Minibinder variants against an IstB-like ATP binding protein

The target is an IstB-like ATP binding protein from Bacillota, possibly a single domain of it. The site spans helices and strands, with a hydrophobic patch bordered by charged and polar residues.

Target sequence: MDQTFNLVLLGPPGVGKTHLAIGLGLEAIDQGKQVAFVSMGELITLLKTEEYVRKSAIRLRRIRQADLVVIDDMMFMAMETREANLFFQLVSDLYEKSSIILTSNKGPDSWGKMLGDQGIATAILDQLLHRCEVIHMNGESHRMKHRESVFT

Starting minibinder, 79 residues: MTEKELQALKRKYLKKFLKALKKVQKKVRAMGDFKKADEDMDQFMRYKDTFIFFLDRARNAQDVLMFFNFLKRLIEQVA

Structure prediction before any mutation:
């Protein structure tokens, strides 16, 4: 499918969210897609330093050019307003150009408080959730791979 | 396997991956198409970043080997 989509993997620590996100990214690579993997903490650092650290600018260019961006551990740094604005700008840059997979301990309902600015949070959520599937993971859900697998 | 042993395995396989990258880079440069070689070098640096991301998250030897074998296959397909 050539259309973009977003995916949010939600669940408590240790349920395999990161390994599932990596597996999906590897599948996309096998299909010939360009995929970038980054932690949320690293991403914020790159965004804050893009204008004066060449390595940050180069890494962010690679992220913006990717077909799929996997962002691990979105959870919950409490972001300052500047950090939230920079993240929103990146999400806007990726909108309808790249697919995004996020892993998070906290759902979208908590993201408004996390971002510290209701307007920015709403704008980010609108773009992320426009064409988005949310998957809730726990130990049982992870072990049940697929309904067809159960019957096969 | 202890955490110390796992970290040693990660360092070992990072060195192996960088060696495989250099081998493929040398092959690409020997072809003489410098524009294609530059494009391939940029892609190789993406694979290096990706492998480091995966190694930081590998929890056992099986993860390390699976990540290594997957990415090594991809870089060898470029040459």

The binder meets the site with its second and third helices and the loop between them. All structures and binding effects described here are computed, not measured. Each design makes one change to the working design, the best variant up to that point, and is compared with it.

D63→K replaces an aspartate in binder helix 3 that hydrogen-bonds to target H19. The design is predicted to bind far worse. It cannot be placed reliably on the target, so a cost from losing that bond or reversing the charge is only an inference.

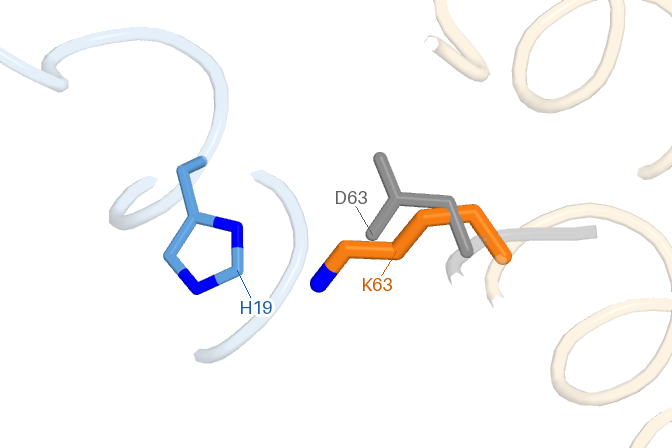
D63→K beside target H19, with the old side chain in gray, the new one in orange and target residues in blue. These views use one predicted model apiece and draw its polar contacts as dashes; the text counts only contacts that most of the models share.

D49→E lengthens a helix 2 side chain that forms a salt bridge with target R62. The calculation strongly favors it, and it enters the working design. E49 pairs with both target R59 and R62, probably because the extra methylene extends its reach. Binder Q43 and R46 also gain contacts with target Q34.

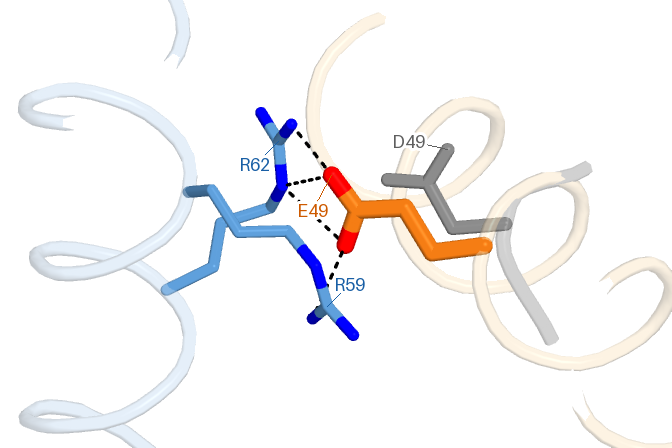
D49→E with target R59 and R62.

F53→S removes a helix 2 ring that lies against target I22, F37, V38 and D72. This is expected to give a weaker binder. The pose differs and serine only grazes target L26, suggesting that the ring helps seat the helix.

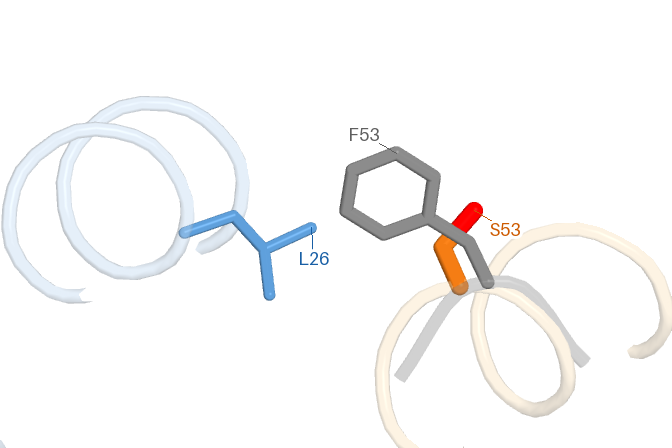
F53→S near target L26, with the old binder laid onto the new pose.

In helix 3, F67→I changes a residue resting on target I22. The effect is predicted to be neutral, and F67 stays. Isoleucine touches target L26 instead, while binder F54 loses contact with target F37; the new packing may roughly offset what is lost.

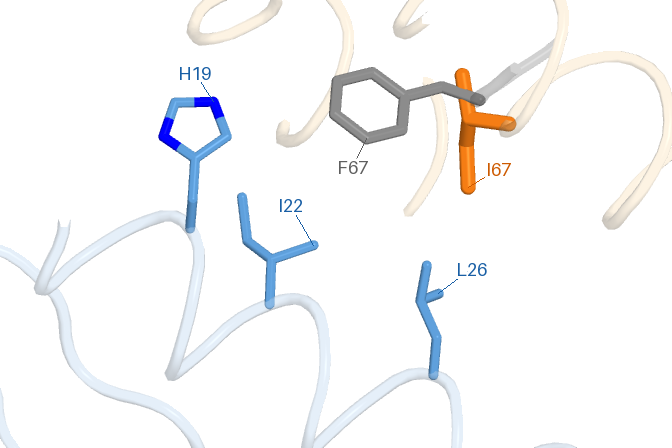
F67→I among target H19, I22 and L26.

The binder's own R59, in the loop, lies against target H19 and hydrogen-bonds to it. R59→Y is predicted to be deleterious. Tyrosine keeps the packing but not the bond, which suggests that the polar contact matters.

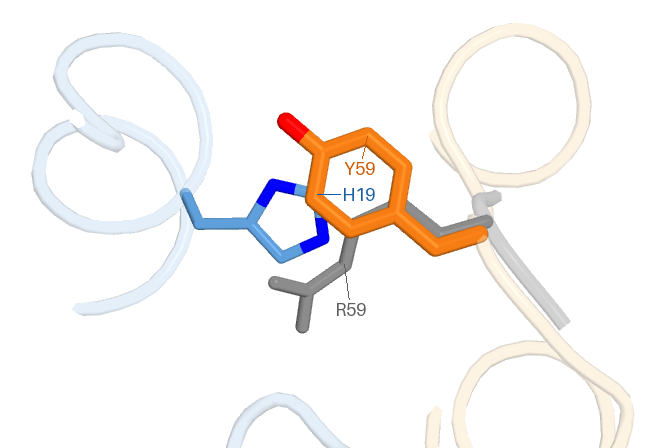
Binder change R59→Y next to target H19.

D63→S puts a small neutral residue in place of the aspartate bonded to target H19. It is expected to hurt greatly. Serine makes no consistent target contact, and the backbone of binder R57 loses its own bond to H19, so the aspartate may help organize this corner.

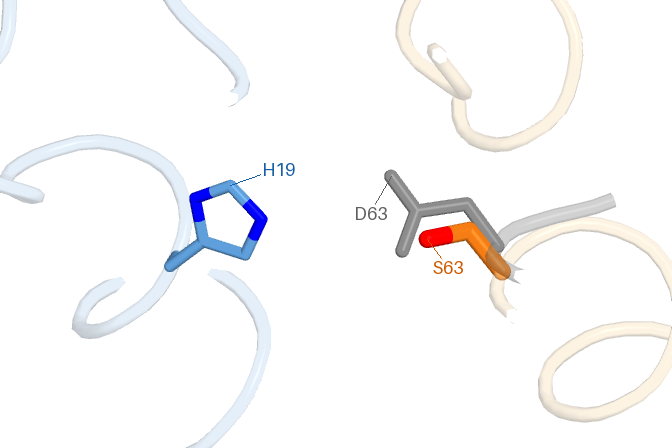
D63→S alongside target H19.

D63→P exchanges the same partner of target H19 for proline. The calculation strongly disfavors it and yields no dependable binding arrangement. Proline may distort helix 3, though the loss of the carboxylate is what all three replacements share.

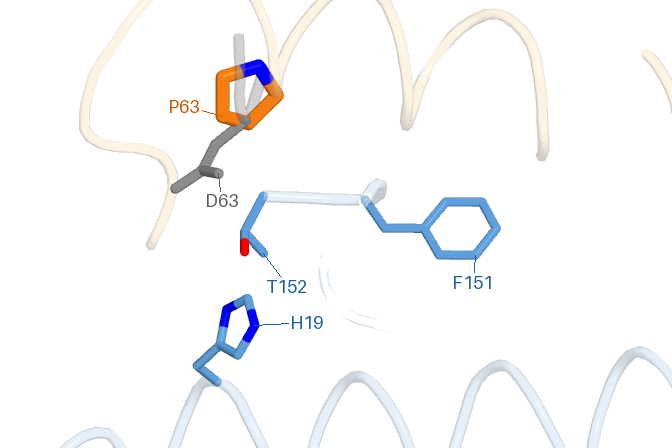
D63→P with target H19, F151 and T152.

F67→Y adds a hydroxyl to the ring that touches target I22. This variant is predicted to bind better and becomes the working design. Y67 still rests on I22, while binder R46 switches a hydrogen bond from target Q34 to Q65. The hydroxyl has no evident partner, so the local contacts do not explain the gain.

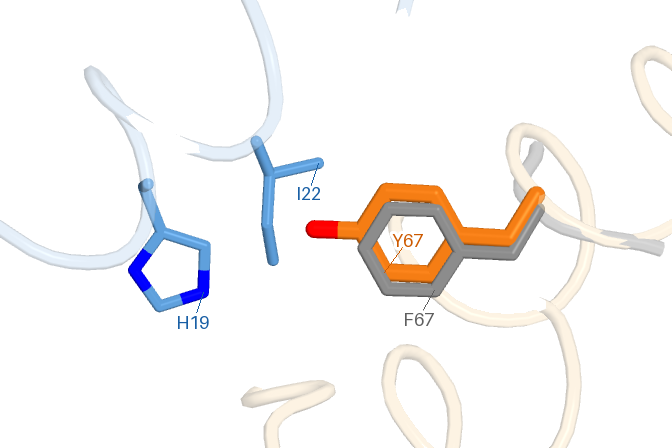
F67→Y near target H19 and I22.

D42→E extends a helix 2 aspartate that now pairs with target R61 and R62. The result is expected to be a much weaker binder. Glutamate keeps both salt bridges, but the pose shifts, perhaps because the helix must move to accommodate the added length.

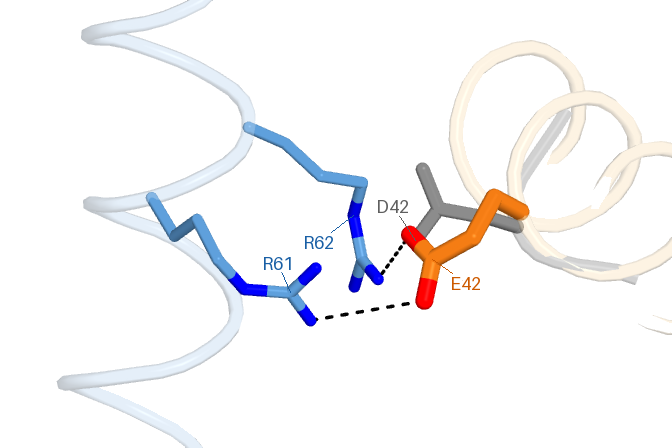
D42→E with target R61 and R62, the old binder overlaid on the new pose.

L74→N makes a helix 3 residue polar where it meets target I29. The change is disfavored by the calculation. Asparagine still reaches I29, but an amide probably suits that nonpolar neighbor less well. Binder Q43 and R46 also lose their hydrogen bonds to target Q34 and Q65, respectively.

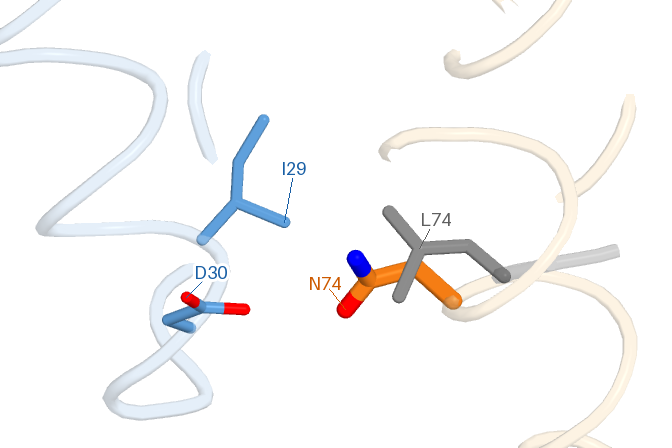
L74→N beside target I29 and D30.

T50→Y enlarges a small helix 2 residue that sits against target F37. The design is predicted to bind worse. Tyrosine adds contacts with target I29 and V35, including a hydrogen bond to the V35 backbone, but binder D42, Q43 and R46 each lose a polar interaction. Its bulk seems to disturb the fit nearby.

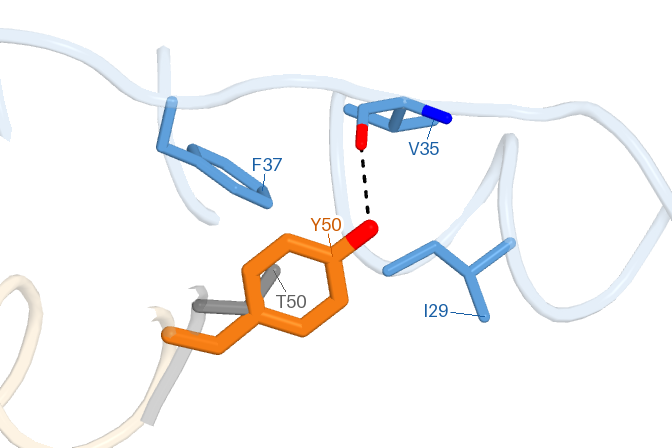
T50→Y among target I29, V35 and F37.

F54→V shrinks a helix 2 residue touching target I22, L26 and F37. It is predicted to be beneficial and is carried forward. Valine touches only I22, while binder Y67 now reaches L26. The smaller side chain may relieve crowding and let the tyrosine settle.

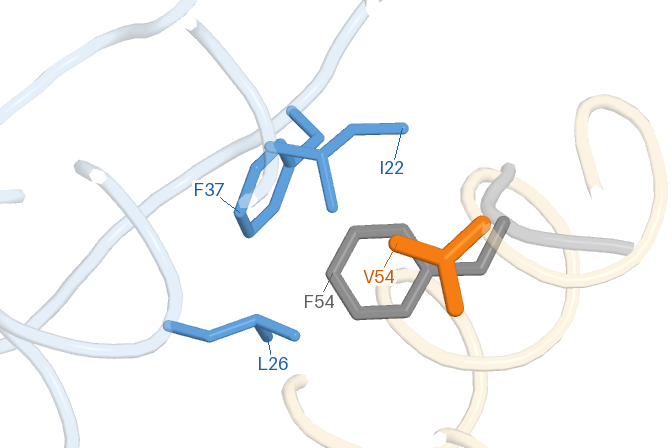
F54→V with target I22, L26 and F37.

F53→R substitutes a positive charge for the ring contacting target I22, F37, V38 and D72. Binding is predicted to be far worse. Arginine forms salt bridges with target D72 and D73, but the binder shifts and its D42 loses both target R61 and R62. As with serine, the likely cause is the loss of a hydrophobic anchor.

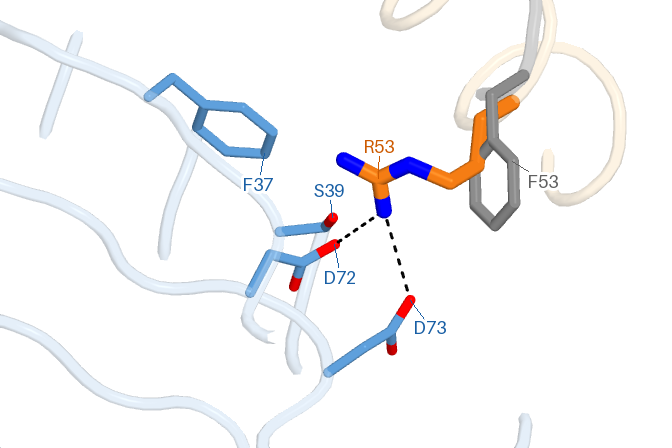
F53→R with target F37, S39, D72 and D73, the old binder superimposed on the new pose.

F70→L trims a helix 3 side chain lying across target L26, I29 and D30. It is expected to make little difference, and F70 is retained. Leucine touches only L26, and the salt bridge from binder R73 to target D30 disappears, so these lost contacts may contribute little.

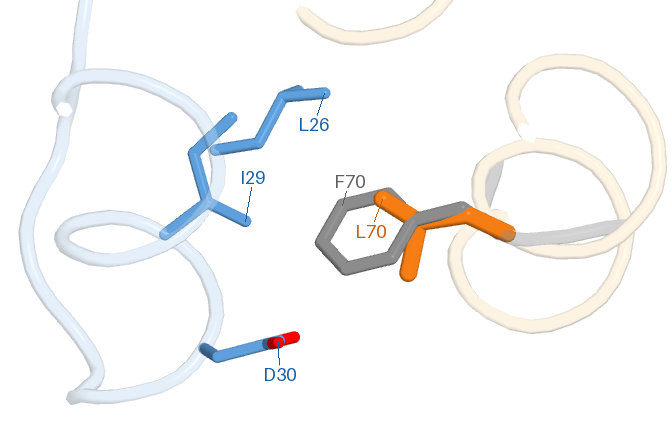
F70→L near target L26, I29 and D30.

T50→W places tryptophan where threonine meets target F37. This is predicted to be strongly deleterious. Like tyrosine, it reaches target I29 and V35 and bonds to the V35 backbone. Binder F70 and L74 lose contact with I29, and binder R46 loses its bond to the backbone of target R62, again suggesting crowding.

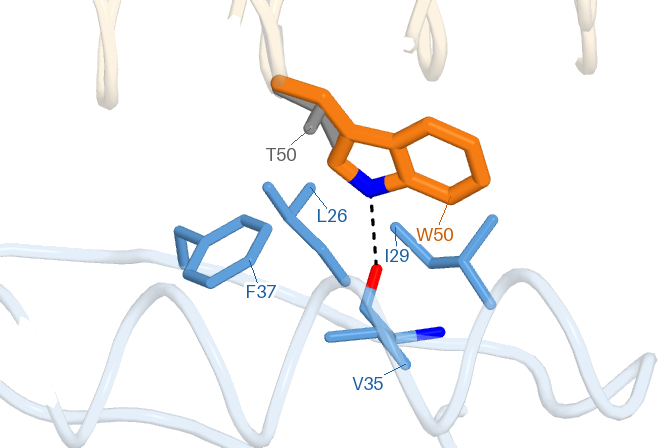
T50→W among target L26, I29, V35 and F37.

F70→M swaps the ring over target L26, I29 and D30 for a flexible chain. The design is predicted to bind about as well, and the change is not kept. Methionine, like leucine, touches only L26, which may be enough at this position.

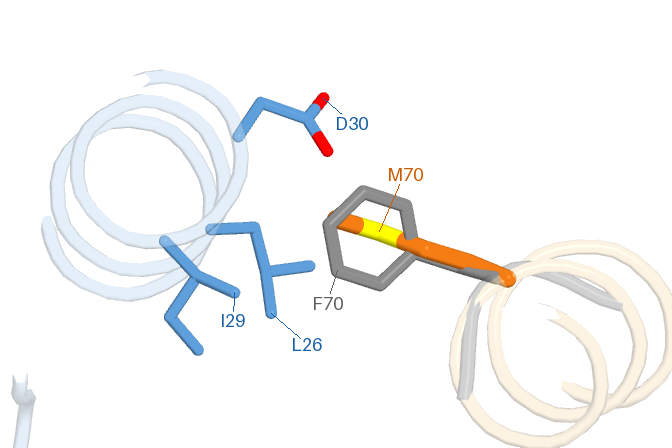
F70→M beside target L26, I29 and D30.

The best design overall carries D49→E, F54→V and F67→Y. It is predicted to bind far better than the start, and its interface is modelled with confidence.

Final sequence: MTEKELQALKRKYLKKFLKALKKVQKKVRAMGDFKKADEDMDQFMRYKETFIFVLDRARNAQDVLMYFNFLKRLIEQVA

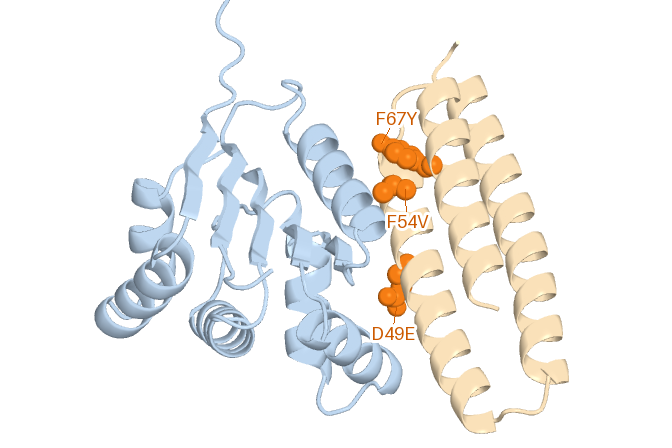
The final complex, with the target in pale blue, the binder in pale orange and side chains that differ from the start as orange spheres.

The predictions favor a closely fitted hydrophobic center over target I22, L26, I29 and F37. On the binder, this means phenylalanine at 53 rather than a small polar or charged residue, with compact neighbors: threonine at 50 and valine at 54. Large aromatics at those two positions touch more of the target yet are disfavored. In helix 3, tyrosine is preferred at 67 and nonpolar leucine at 74, while 70 accepts phenylalanine, leucine or methionine.

Around that center, the calculation favors acidic side chains of matched length facing target R59, R61 and R62: glutamate at binder position 49, but aspartate at 42. Near target H19, it prefers arginine at binder position 59 and aspartate at 63. D63 has no steady target contact in the final model, yet every replacement tried is predicted to hurt greatly. Binder Q43, R46 and R57 supply further polar contacts but are not varied here. The changes to avoid, by these predictions, are those that remove F53 or D63, or that add length or bulk at the cost of the surrounding fit.